A proline in a loop, flanked by arginines, marked this site on an NlpC/P60 family protein from Limnobacter. The binder was a helical miniprotein of 78 residues. All structures and binding outcomes here were computed, not measured.

Target sequence: MSKVFAVPLRWTVSAAIALSGFAWSTSHAATTTLESAEDMQVGQAIEEQYEHWKGTRHRLGGTSEAGIDCSAFIQNLFAQHFGIDLPRSSREQMVLGSSVPLERLRIGDLMFFRSGPTRRHVAVYIGKGRFLHVSAREGVAISSMNEAYWKHRFLLARRLM

Starting binder: QYTLEEQFRMDLEAFLDFMLGEGAYEEIESGSLSLSSEKIAELRAIFLQEISESEWYSEEQKAEMKEMANEYFAKLAQ

Folding the sequences together gives this model.
Amino acid sequence: MSKVFAVPLRWTVSAAIALSGFAWSTSHAATTTLESAEDMQVGQAIEEQYEHWKGTRHRLGGTSEAGIDCSAFIQNLFAQHFGIDLPRSSREQMVLGSSVPLERLRIGDLMFFRSGPTRRHVAVYIGKGRFLHVSAREGVAISSMNEAYWKHRFLLARRLM
Amino acid sequence: QYTLEEQFRMDLEAFLDFMLGEGAYEEIESGSLSLSSEKIAELRAIFLQEISESEWYSEEQKAEMKEMANEYFAKLAQ
């Protein structure tokens, strides 16, 4: 299968593109590479979590495959895949780590949404404006900041890693 | 920063959508979803309790929010 994916850009100035990229500082290139590798590693862990929990229904106060809520799901993710023990409630999770502006989100950041005068909904960012969470309607699901429903309810993001 | 009234509306919208399903607030506001008197009373009681239990608002703010909530749910019941 030597050239199954000949790039449509046979302006295969790959060397030229690579040479253009070479103009970046070594420090900048090294930093970008480490962040990309970390994002991929974290993203793979989150994908494993999703594949395991996919289809699990929402249940307020739930902690198991019989039904789970948003903060318990995040607690499980971080304990199982990152070795981080988070508190049980989204309100306690919401004050941890570093504040993250929306335009600086990275895979693995926690996102918090308004769900009432007391309740806060928590999700984990998975890139491209998307997040993994436990939807009250769909259970364990992927949703998007492109949807007005979620965009309007967004409160803040936290980085724990 | 949001005013207390704006925060109340955001909380109310989020609460109704959580309890009744995504988009429910918009459907209630547009008149395309009607609720029974019993459901309205149930939602009011739960919403008032959540205001009381909130860690995000002062006691003065909670009192104002409860007043706005009572007004909202009374209007829905008509």
């Amino acid at each position: 299968m030597s050239k199954v994916f000949a790039v449509p850009l046979r302006w295969t100035v790959s060397a030229a593109i690579a040479l253009s990229g070479f103009a970046w500082s070594t420090s900048h290139a090294a930093t970008t590479t480490l962040e990309s590798a970390e994002d991929m590693q974290v993203g793979q862990a989150i994908e494993e979590q999703y594949e395991h929990w996919k289809g699990t229904r929402h249940r307020l106060g739930g902690t198991s495959e019989a039904g789970i809520d948003c903060s318990a799901f995040i607690q499980n993710l971080f304990a199982q895949h990152f070795g981080i023990d988070l508190p049980r409630s989204s309100r306690e999770q919401m004050v941890l780590g570093s504040s993250v502006p929306l335009e600086r989100l990275r895979i693995g950041d926690l996102m918090f949404f308004r769900s009432g005068p007391t309740r806060r909904h928590v999700a984990v960012y998975i890139g491209k404006g998307r997040f993994l969470h436990v939807s009250a309607r769909e259970g364990v699901a992927i949703s998007s900041m492109n949807e007005a429903y979620w965009k309007h309810r967004f409160l803040l993001a936290r980085r724990l890693m | 920063q949001y005013t207390l009234e704006e925060q109340f509306r955001m909380d109310l919208e989020a609460f109704l959508d959580f309890m009744l399903g995504e988009g429910a607030y918009e459907e209630i506001e547009s008149g395309s979803l009607s609720l029974s008197s019993e459901k309205i009373a149930e939602l009011r009681a739960i919403f008032l309790q959540e205001i009381s239990e909130s860690e995000w608002y002062s006691e003065e703010q909670k009192a104002e929010m409860k007043e706005m909530a009572n007004e909202y749910f009374a209007k829905l019941a008509q």

Each design was compared with the parent sequence, meaning the best one so far.

The first design combined D11L and A14S in binder helix 1. D11 had formed a salt bridge with target R114 and lain against G116 and P117, while A14 touched R114 and S115. Of the two sequences, the parent was by far the better predicted binder. The variant had no reliable pose. Losing the charge pair or adding a hydroxyl in a close fit could each have been responsible.

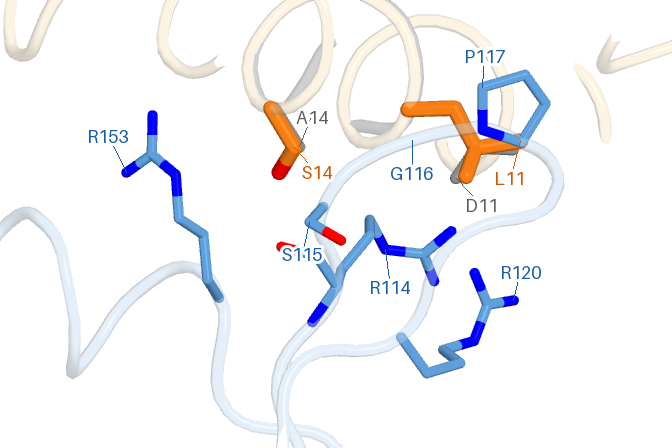
D11L and A14S on the parent pose near R114 to P117, with old side chains gray, new ones orange and target residues blue. In every panel, a dashed line is a polar contact in that particular model; only those that persist from model to model count as bonds in the text.

Next came E13R in helix 1 with E50N in helix 3. The glutamates had paired with target R153 and R119, respectively, and E50 also touched P117 and T118. With both substitutions, predicted affinity fell sharply. No dependable pose emerged, plausibly because two acids had been withdrawn from a basic surface.

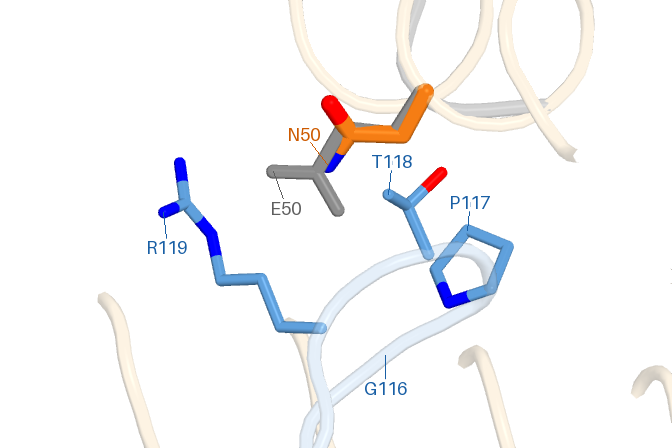
E50N on the parent pose, near target P117, T118 and R119.

F47S replaced a helix 3 ring that rested on target P117. It likely made a much looser binder. The model could not place it with confidence, and serine was probably too small and polar to cover the proline.

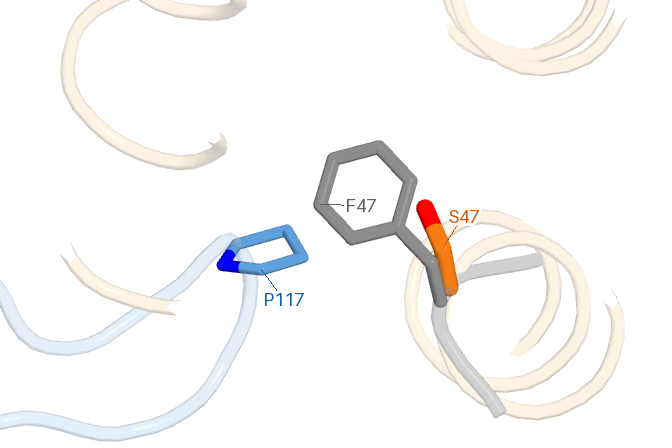
F47S on the parent pose, beside target P117.

D17N and E22D were tried together. Binder D17, in helix 1, had paired with target R153, loop residue E22 lay near the like-charged E147, and both touched Y149. The pair amounted to a large predicted downgrade, with no settled pose. Neutralizing D17 may have mattered, but neither substitution was tested alone.

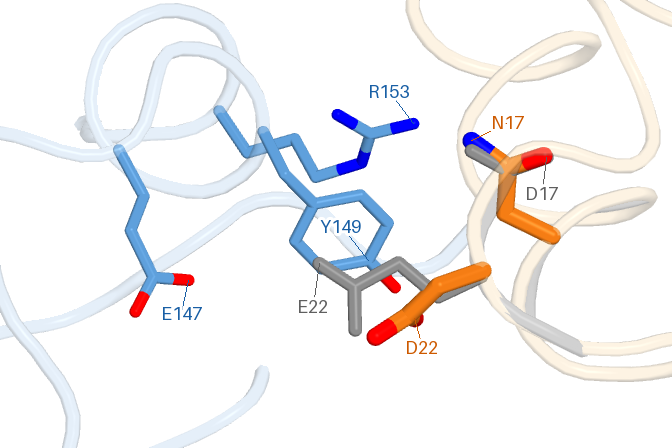
D17N and E22D on the parent pose, near target E147, Y149 and R153.

W56S changed a binder loop residue that lay against target R91, M94 and R120 and hydrogen-bonded to the T118 backbone. The better predicted binder was the parent. The variant's position was uncertain, perhaps because serine could not replace the broad indole surface.

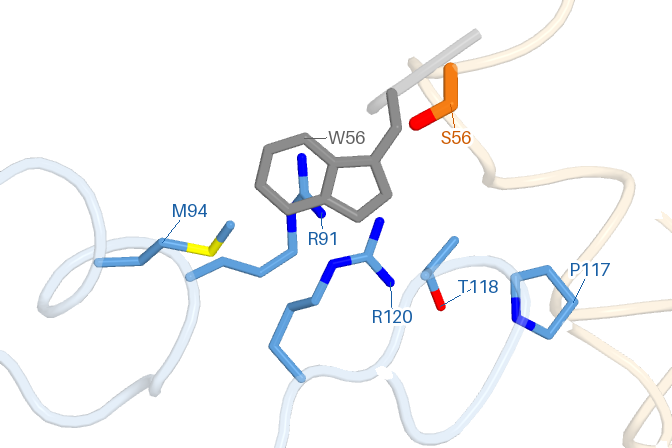
W56S near target R91, M94, T118 and R120.

Q7N shortened a helix 1 side chain that only grazed target R114. With it, predicted affinity rose. N7 hydrogen-bonded to R114, suggesting that the shorter side chain positioned its amide better. This design became the parent sequence.

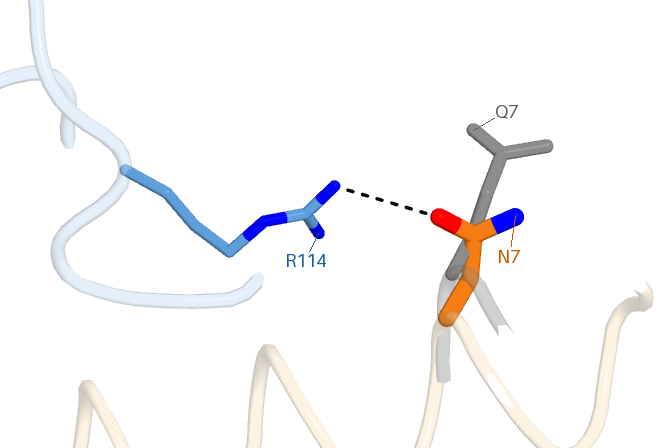
Q7N beside target R114.

F18N put an amide in helix 1 where a ring had leaned on target H58 and R119. The result was likely a far looser binder. No clear pose was found, and the lost ring contacts may have been needed in this setting.

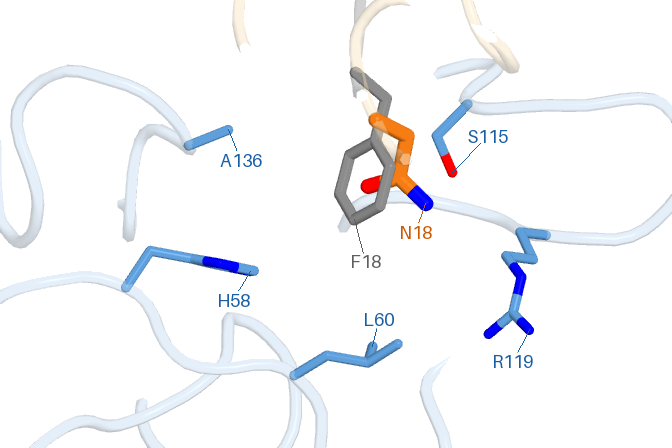
F18N near target H58, L60 and R119.

F15L altered a helix 1 residue that just brushed target S115, G116 and P117. It counted as a predicted downgrade and left the pose in doubt. Such faint contacts did not explain the loss.

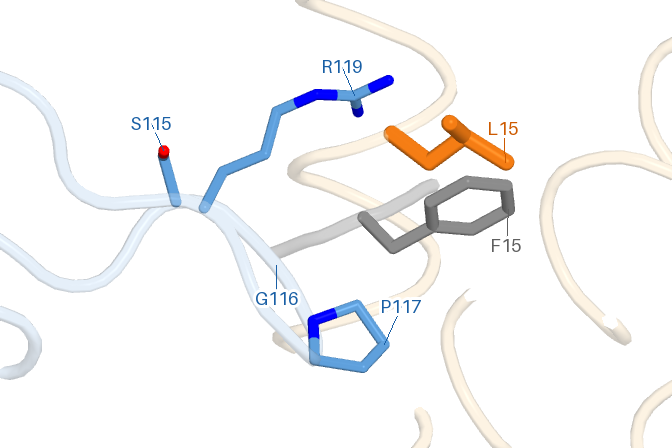
F15L near target S115, G116 and P117.

W56E offered an acid in place of the tryptophan lying against target R91, M94 and R120. The parent was the better predicted binder by a wide margin. The variant lacked a trustworthy pose. Taken with W56S, this suggested that the position needed a large ring, even with arginines nearby.

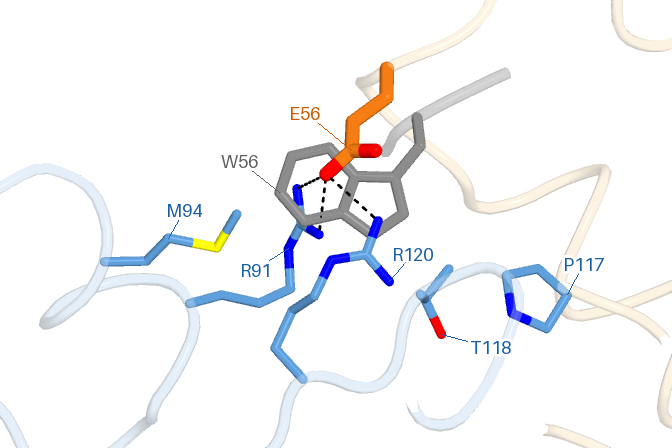
W56E near target R91, M94 and R120.

The next design paired F18N with E26R. Binder F18 had rested on target H58 and R119, while E26, in helix 2, made no lasting contact. With this pair, predicted affinity rose, and both substitutions entered the parent sequence.

The binder shifted. N18 only skimmed the target, and R26 sat near the like-charged R137. Binder Y2 gained contact with target H152, N7 with R153 and M10 with Y149, while M10, D11 and A14 lost contacts with R114. Since F18N alone had fared badly, E26R made the difference in that background, probably through the new pose, as its own contact looked unfavorable.

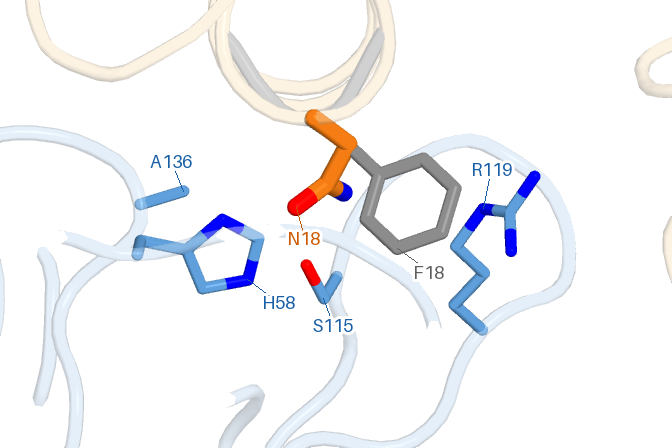
F18N near target H58, S115, R119 and A136, with the old binder laid onto the new pose.

Y57M changed a binder loop residue at the fringe of target R153. It likely loosened binding greatly, and no firm pose remained. That light contact offered little explanation.

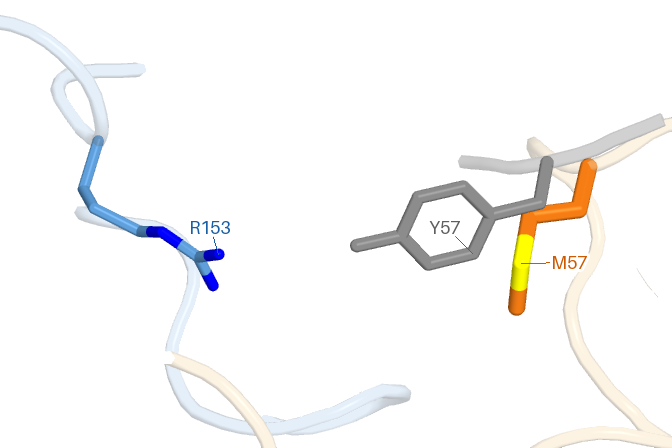
Y57M on the parent pose, near target R153.

F47I exchanged the ring on target P117 for a branched aliphatic group. This was a predicted downgrade. I47 still touched the proline, but binder S54 no longer rested against it. Given the larger loss with serine, a nonpolar group seemed to help here, and a ring to help more.

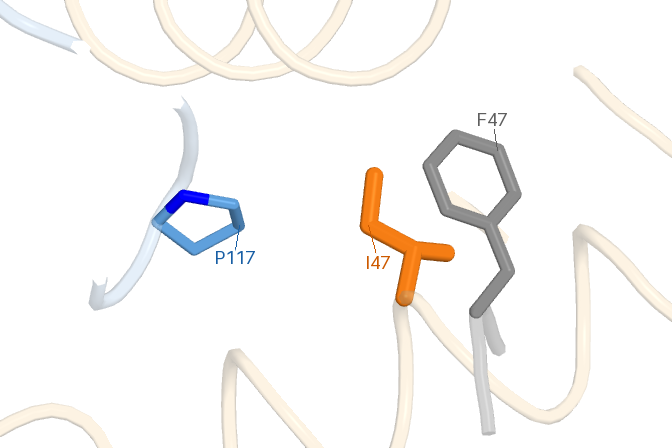
F47I beside target P117.

M10I replaced the helix 1 methionine lying against target Y149 and R153. Of the two, the parent was much the better predicted binder. The variant could not be placed reliably, perhaps because a shorter, branched side chain fitted poorly.

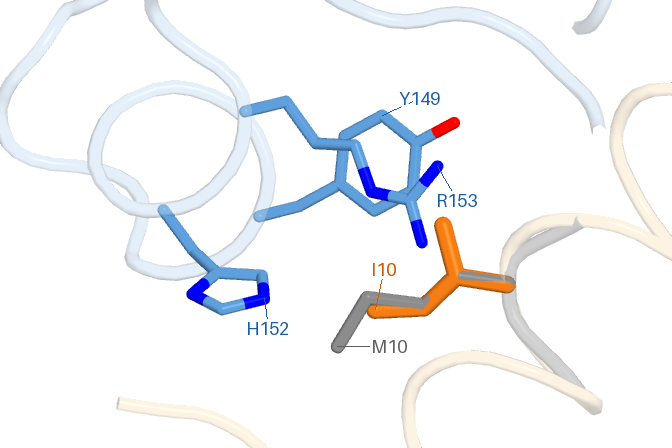
M10I on the parent pose, near target Y149, H152 and R153.

M10E put a charge at that same contact with Y149 and R153. Predicted affinity dropped steeply, and the pose was unresolved. Together, the two variants suggested a need for a side chain both flexible and nonpolar.

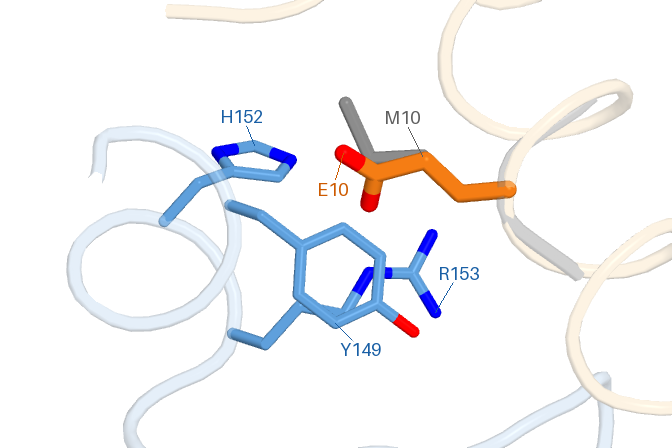
M10E on the parent pose, near target Y149, H152 and R153.

E13R was then tried alone, with binder E13 now forming a salt bridge to target R137. It likely made a far looser binder. R13 faced R137, and binder D17 and E22 lost their contacts with target A136 and E138. Repulsion probably pushed this edge away.

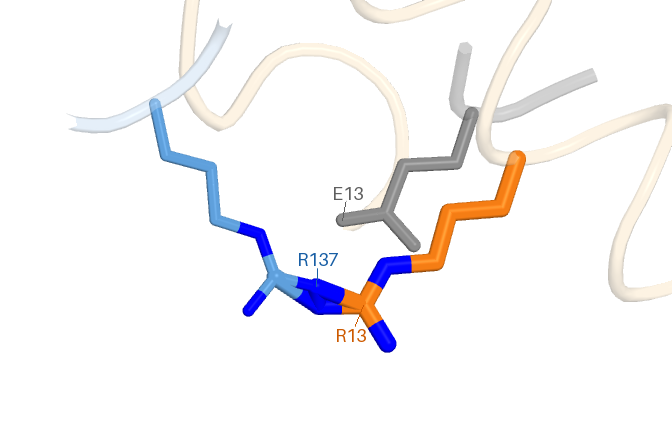
E13R beside target R137.

I51L swapped isomers in helix 3, at another contact with target P117. It was a large predicted downgrade, without a convincing pose. Since both residues were nonpolar, shape presumably mattered.

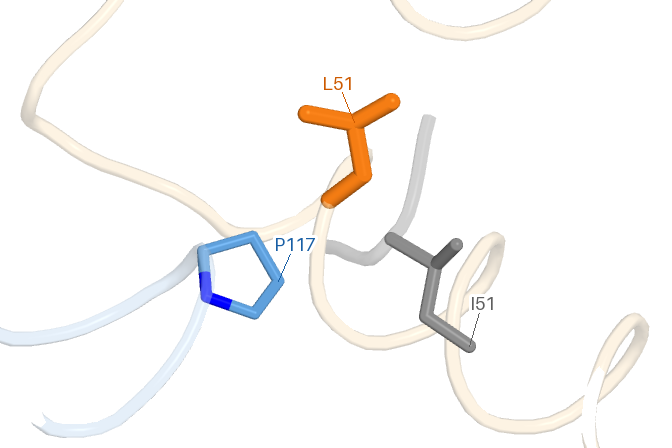
I51L beside target P117.

N7Q and N18F restored two starting residues. Binder N7 had hydrogen-bonded to target R114, H152 and R153, while N18 lightly touched H58, L60, S115, R119 and A136. The parent was easily the better predicted binder, and the variant had no secure pose. Either reversal could have been responsible, but E26R, the only substitution left, appeared insufficient alone.

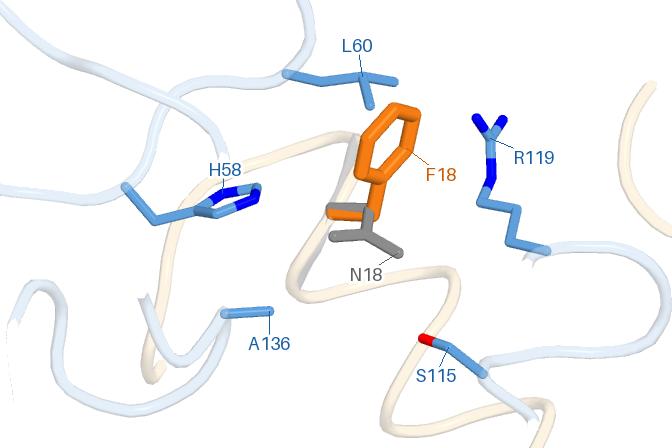
N18F on the parent pose, near target H58, S115, R119 and A136.

Y2I changed a loop residue near the binder's N terminus that rested on target H152. With it, predicted affinity rose, and the substitution was kept. I2 touched the same histidine, so the contacts did not explain the gain.

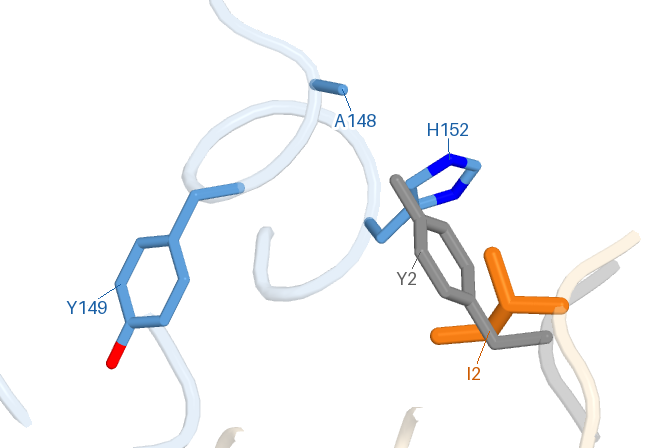
Y2I near target Y149 and H152.

That design was the best overall. Carrying Y2I, Q7N, F18N and E26R, it was predicted to bind far better than the starting binder.

Final binder: QITLEENFRMDLEAFLDNMLGEGAYREIESGSLSLSSEKIAELRAIFLQEISESEWYSEEQKAEMKEMANEYFAKLAQ

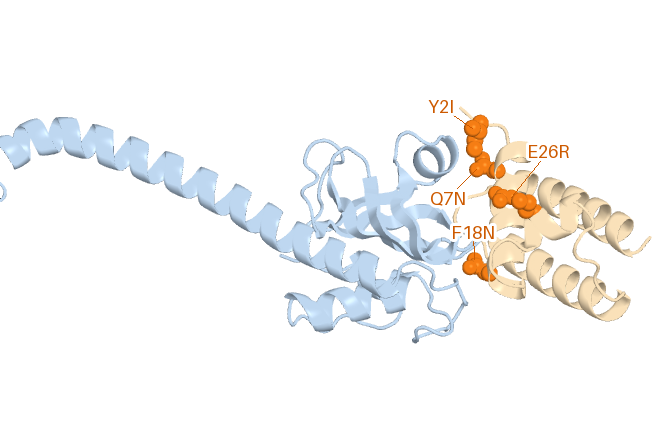
The final complex, with the target pale blue, the binder pale orange and the changed side chains as orange spheres.

For this target, the predictions favored enclosing P117 with large, well-fitted nonpolar groups: binder F47, I51 and W56. They also favored methionine at binder position 10 against target Y149 and R153, asparagine at 7 for hydrogen bonding to R153, and isoleucine at 2 against H152. Acids met the surrounding arginines, with binder D11 paired to R153, E13 to R137, E50 to R119 and E55 to R91 and R120, although only E13 was tested alone. N18 and R26 were favored only together.

The predictions argued against shrinking or reshaping the groups around the proline, putting a positive charge at binder position 13, or trading M10 or W56 for an acid. They also favored keeping binder F15 and Y57, however light their contacts looked.